# Tuning a helical minibinder against 4-carboxymuconolactone decarboxylase

The starting design was a 90-residue, four-helix minibinder set against 4-carboxymuconolactone decarboxylase from Nonomuraea. Helix 1 lay along the target's Glu44 to Thr56 stretch, helix 2 reached across to its Phe15, Trp19 and Arg30, and helices 3 and 4 met its N-terminal segment. Every structure and binding outcome here was computed, with nothing measured.

Target sequence: MKEPLNFAMTVEHLFAEVWSREAISDRDRRLLLVGLLVGQGLDEAVEVQLETALRTGDLSAEELRETVVFLTHYAGWARGARLNALAEDLIDRVIMN

Starting binder: MREVIRRIRALIRMARRAVERGSAFAAVQVYIDILRQVSRNGLRDMRDRIAEELRKYPGREEDFVEHGDRIIEFLERLVDELEREDRRRR

In silico complex, binder last:
């Protein structure tokens, strides 16, 4: 790397150079990121990803529920229950209201 | 266009919450989603102006929280302009 990564450039870089790549879809990237953040226990970041996914249309309510079912089997039932509660709260706030 | 404006305003509110909480990671992720939304909807001028504004704050992730009020006010001005332009076209 010729120079250190600048965080202002990091946001534009992530948008322009990473999220634009076509081998996987933006939806695929969202799902990968959600899984990573759930596995890292970064609850605030998970909430942001799920809320923005619903508001942008990256995930439907049904797709979000299926994501929760899948991740619960890998993250454990206690974490899955918390994730499910978060997801249903977001669906109520974003989709239903 | 009204739906696009509503989505952008909702994302700006999310960015404001992230800044108020002091969460640099969350603020950055929401800024990326705003850029994605404007790009998706062909709002090239708005996208370029947002990218230029974000370059004014080079540095660590914390800069996006520390200067968050200025960034949020800038974003709100842009969406206000977009809404006014949309009304004139009707």
């Amino acid at each position: 790397m010729k120079e250190p990564l600048n965080f202002a450039m990091t946001v534009e870089h992530l948008f322009a150079e990473v999220w634009s790549r076509e081998a996987i879809s933006d939806r695929d990237r969202r799902l990968l990121l959600v899984g990573l953040l759930v596995g890292q226990g970064l609850d605030e970041a998970v909430e942001v990803q799920l809320e923005t996914a619903l508001r942008t249309g990256d995930l439907s309510a049904e797709e979000l529920r299926e994501t929760v079912v899948f991740l619960t089997h890998y993250a454990g039932w206690a974490r899955g229950a918390r994730l499910n509660a978060l997801a249903e709260d977001l669906i109520d706030r974003v989709i239903m209201n | 266009m009204r739906e696009v404006i509503r989505r952008i305003r909702a994302l700006i509110r999310m960015a404001r919450r992230a800044v108020e909480r002091g969460s640099a990671f969350a603020a950055v992720q929401v800024y990326i989603d705003i850029l994605r939304q404007v790009s998706r909807n062909g709002l090239r001028d708005m996208r370029d102006r947002i990218a230029e504004e974000l370059r004014k704050y080079p540095g660590r992730e914390e800069d996006f929280v520390e200067h968050g009020d200025r960034i949020i006010e800038f974003l709100e001005r842009l969406v206000d302009e977009l809404e006014r332009e949309d009304r004139r076209r009707r």

All substitutions were in the binder, and each mutant was built on the incumbent, the best design up to that point.

## Helix 2 and the target's aromatic patch

I32L/R36D/P58F changed Ile32, which touched the target's Leu14 and Trp19, and Arg36, which lay on its Phe15 and Trp19 and paired with its Asp26 and Asp58. Pro58 had no steady partner. The mutant was predicted to bind far less avidly than the incumbent, and could not be placed reliably. An aspartate facing two target aspartates was a plausible cause.

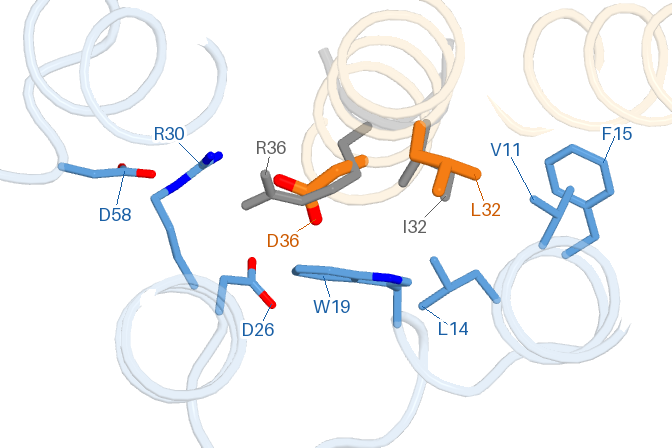
R36D and I32L near the target's Phe15, Trp19, Asp26 and Asp58, with old side chains gray, new ones orange and target residues blue. The close-ups each come from a single predicted structure, whose polar contacts are dashed; some don't hold up in repeat predictions, and the text doesn't count them.

A10E/L35F/P58N altered Ala10, against the target's Arg55, Leu35, against its Phe15, and Pro58 again. The computed outcome was negative for binding. Glu10 gained a salt bridge to that arginine, but Phe35 and Asn58 held no contact, so losing the leucine's packing may have outweighed the gain.

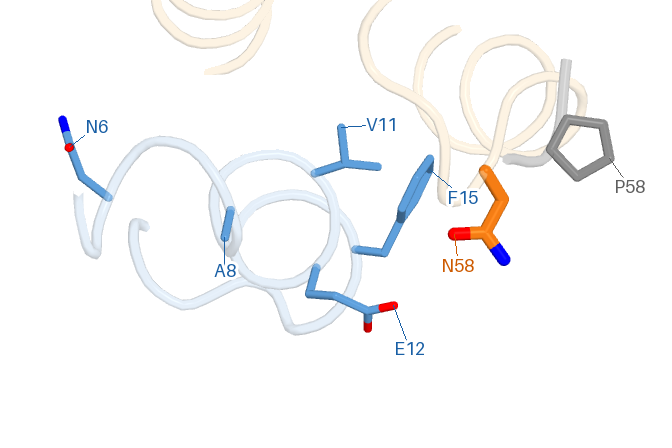
P58N near the target's Asn6, Ala8 and Val11.

R13E/R36I/G59D replaced Arg13, close to the target's like-charged Arg55, Arg36, whose neighbors included its Arg30, and Gly59, backbone-bonded to its Phe7. Carrying these, the binder improved in predicted binding and became the incumbent. Ile36 kept the target's Phe15 and Trp19, Glu13 made no steady contact, and Asp59 grazed the target's Met9. Removing two repulsions may have repaid the lost salt bridges.

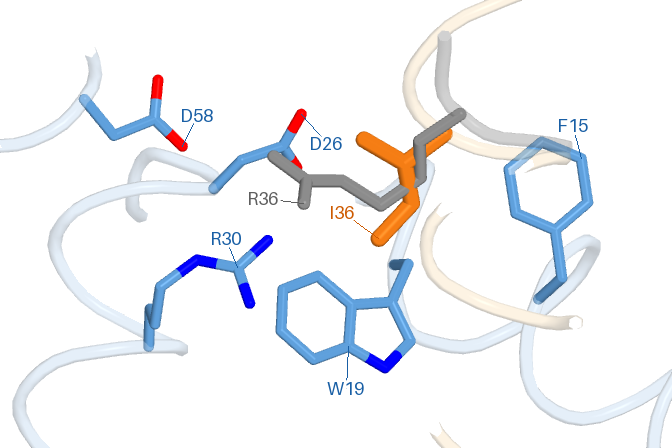
R36I with the target's Phe15, Trp19, Asp26 and Arg30.

## Helix 3 and the polar middle of the interface

A51G/R55T/R60F changed Ala51 and Arg55, both against the target's Glu12, and Arg60, which had no partner. Grafting them on left the modelled grip about unchanged, and the incumbent stayed. Gly51 and Thr55 only brushed the target, while Phe60 settled on its Phe7, perhaps compensating.

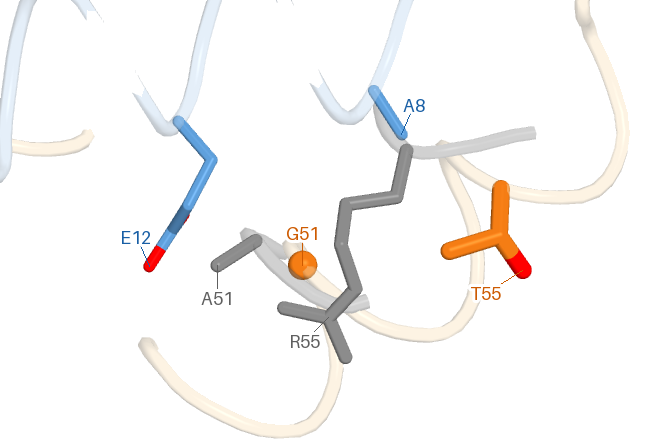
R55T and A51G by the target's Ala8 and Glu12.

D33N/S39N changed Asp33, salt-bridged to the target's Arg30 and hydrogen-bonded to its Thr52, and Ser39, against its Phe15. This mutant was expected to bind more avidly and took over as incumbent. Asn33 hydrogen-bonded to both partners, Asn39 kept the ring contact, and helix 1 gained packing. A neutral amide may cost less to bury than a carboxylate, though neither substitution was tested alone.

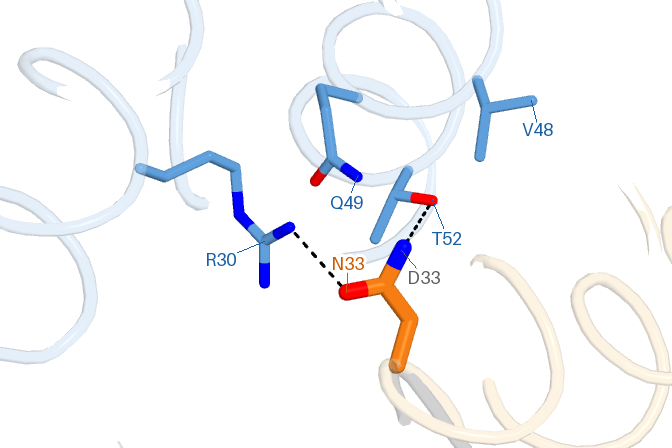
D33N with the target's Arg30 and Thr52.

V28T/R55T/E61D involved Val28 and Glu61, both at the target's Phe7, and Arg55, salt-bridged to its Glu12. The computed result was negative for binding. Asp61 lay against the ring, but both threonines made only glancing contacts. Since R55T had also appeared in a neutral mutant, the more polar residue at 28 may have contributed.

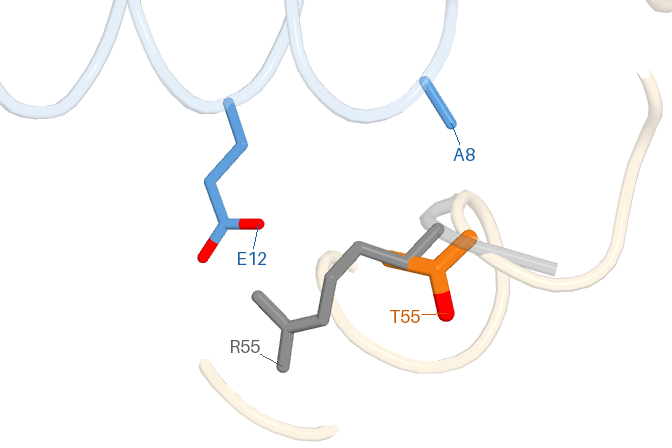
R55T near the target's Ala8 and Glu12.

## The packing face of helix 2

Q29M replaced a glutamine that hydrogen-bonded to the target's Gln49. With it, the binder improved in predicted binding, giving a new incumbent. Met29 nestled against the target's Ala45 and Val48, suggesting that this nonpolar patch offered more than one polar bond did.

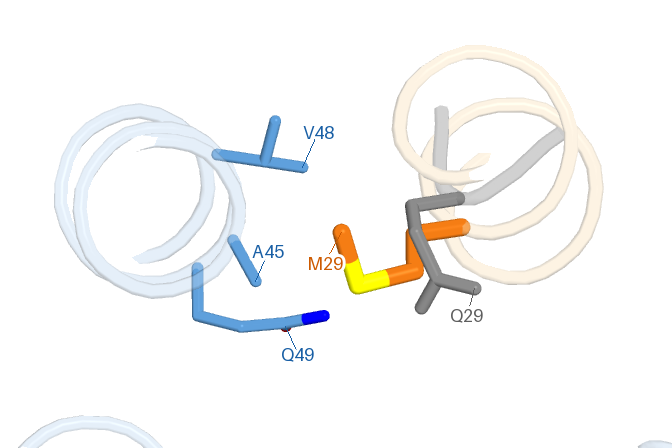
Q29M with the target's Ala45, Val48 and Gln49.

I8L/I32L changed Ile8, without a steady contact, and Ile32, then on the target's Val11. The modelled grip was essentially unchanged, and the pair was not kept. Leu32 additionally reached the target's Leu14 and Phe15, while the binder's Ile36 lost that ring, apparently an even trade.

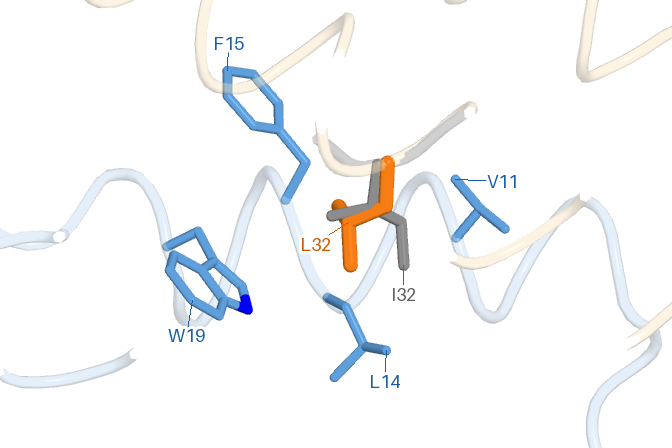
I32L among the target's Val11, Leu14 and Phe15.

I36Y/P58Q/E61P altered Ile36, on the target's Phe15 and Trp19, Pro58, grazing its Ala8, and Glu61, on its Phe7. The mutant was predicted to bind less avidly. Pro61 kept its contact and Gln58 skimmed the target's Val11, but Tyr36 left both rings for the target's Asp26, possibly being too large for the site.

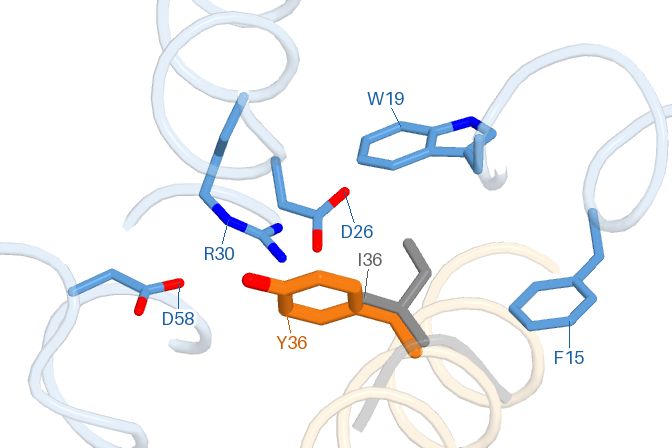
I36Y with the target's Phe15, Trp19 and Asp26.

R21Q/L35Y changed Arg21, salt-bridged to the target's Glu44, and Leu35, on its Phe15. The computed effect on binding was negative. Gln21 found no partner, and although Tyr35 kept the ring, the binder's Ile36 and Asn39 lost it. The missing charge pair or crowding could each explain this.

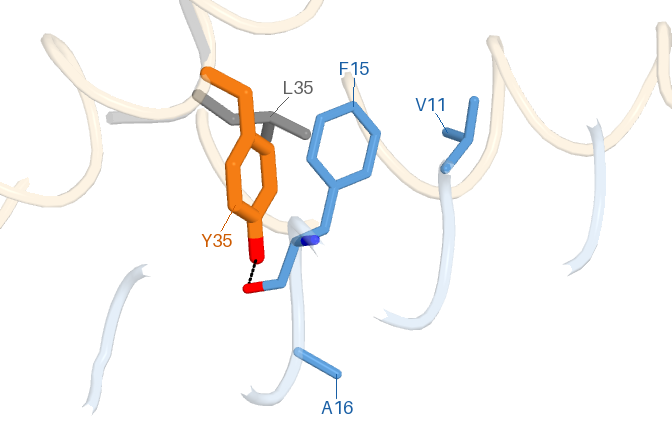
L35Y beside the target's Val11, Phe15 and Ala16.

F25M/V30I/P58V changed Phe25, on the target's Phe7 and Ala45, Val30, on its Val48, and Pro58 once more. Carrying them, the binder improved in predicted binding and became the incumbent. Met25 lay against the target's Glu44 and Ala45, Ile30 kept its partner, and Val58 had none. The binder also shifted, bringing its Val28 and Ile32 onto the target's Glu12, so the gain may have reflected the new seating.

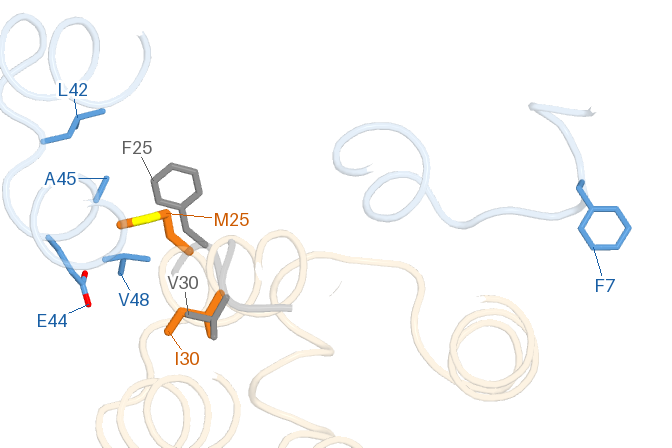
F25M and V30I near the target's Phe7, Glu44, Ala45 and Val48.

L35R replaced a leucine that now rested on the target's Glu12, His13 and Ala16. Grafting it on loosened the modelled grip. Arg35 formed a salt bridge with that glutamate, but the binder's Val28, Ile36 and Phe64 each lost a contact. Compact packing seemed to matter more here than charge pairing.

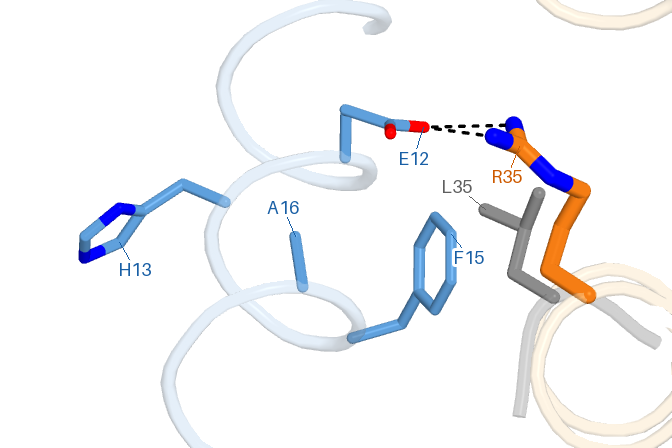
L35R with the target's Glu12, His13 and Ala16.

M25E/N33E/I36Y changed Met25, on the target's Glu44 and Ala45, Asn33, bonded to its Arg30, and Ile36, on its Ala16 and Trp19. Predicted binding was far weaker, with no dependable placement. Glu25 would have faced a like charge, and the other two added bulk, but their shares could not be separated.

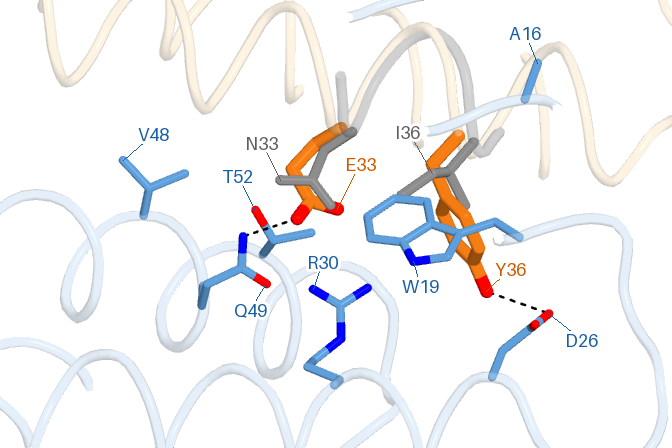
N33E and I36Y near the target's Trp19, Arg30 and Thr52.

## The rim and helix 1

N39V/R55L changed Asn39, which skimmed the target's Ala16, Glu17 and Ser20, and Arg55, hydrogen-bonded to its Ala8 backbone. The computed outcome was negative for binding. Val39 stayed marginal and Leu55 moved to the target's Asn6, so the lost hydrogen bond may have mattered.

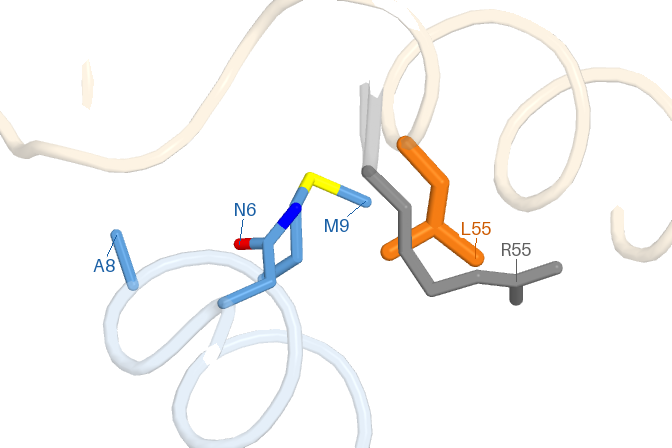
R55L by the target's Asn6, Ala8 and Met9.

R40D/D48H replaced Arg40, which bonded to the target's Trp19 backbone and paired with its Asp26, and Asp48, which had no steady contact. The binder carrying them was impaired in predicted binding. His48 found no partner, Asp40 sat near the target's Asp26, and the binder shifted, probably because attraction had become repulsion.

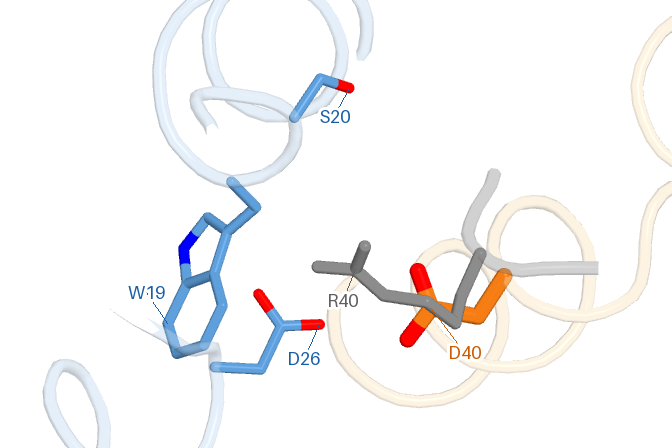
R40D with the target's Trp19, Ser20 and Asp26.

A10N/A51V/F64I changed Ala10, Ala51 and Phe64, which touched the target's Arg55, His13 and Glu12 respectively. Grafting them on greatly loosened the modelled grip. Asn10 kept its partner, but Val51 moved to the target's Glu12 and Ile64 to its Phe7 as the binder shifted. Extra bulk at the alanines may have disturbed the seating, though the contacts did not explain so large a drop.

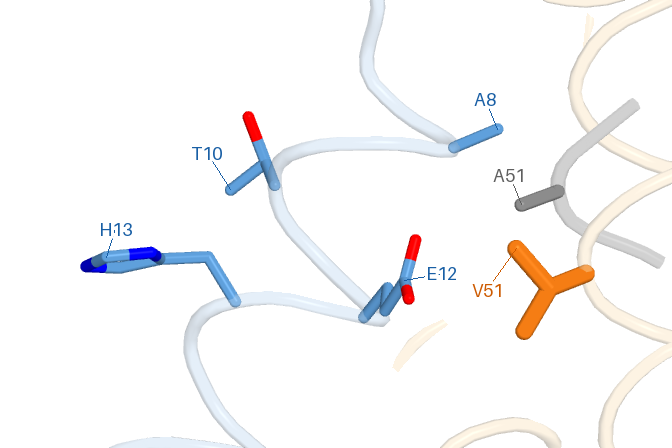
A51V near the target's Glu12 and His13.

L11Q/R17Q/R21M changed Leu11, on the target's Thr52, and Arg17 and Arg21, salt-bridged to its Glu51 and Glu44. The mutant was expected to bind far less avidly. Gln11 hardly reached the target, and Gln17 and Met21 held nothing, which suggested that helix 1 had lost its anchors.

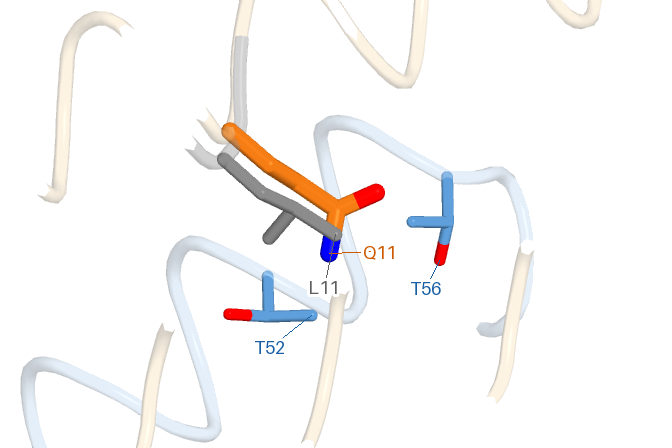
L11Q with the target's Thr52 and Thr56.

## The whole interface

The best design combined R13E/R36I/G59D, D33N/S39N, Q29M and F25M/V30I/P58V. It was predicted to bind far better than the start, with a confidently modelled interface.

Final binder: MREVIRRIRALIEMARRAVERGSAMAAVMIYINILIQVNRNGLRDMRDRIAEELRKYVDREEDFVEHGDRIIEFLERLVDELEREDRRRR

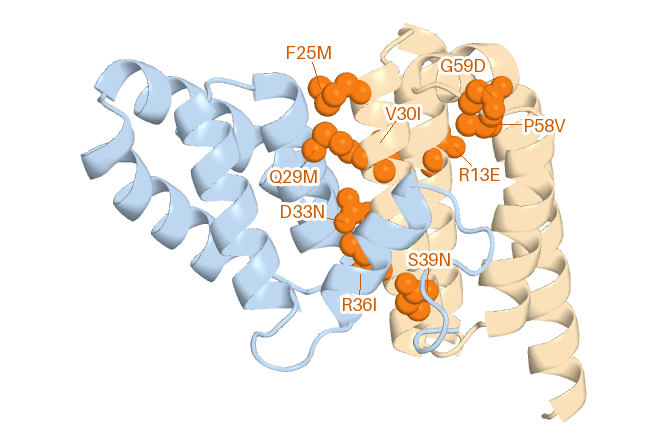
The final complex, with the target pale blue, the binder pale orange and side chains that differ from the start as orange spheres.

The predictions favor a nonpolar, largely aliphatic face on binder helix 2. Met25, Met29 and Ile30 covered the target's Glu44 to Gln49 stretch, while Ile32, Leu35 and Ile36 covered its Glu12 to Trp19 stretch, with leucine also tolerated at 32 before the shift. Between these patches they favor a neutral hydrogen-bonding Asn33 facing the target's Arg30.

Around that core, they favor binder arginines at 17, 21 and 40, opposite the target's Glu51, Glu44 and Asp26, along with Leu11 and small residues at 10 and 51. They disfavor acids facing the target's acids, aromatics at binder positions 35 and 36, and salt bridges gained at the expense of packing. Only Q29M and L35R were tested singly, so the other preferences are inferences from combined substitutions and the modelled contacts.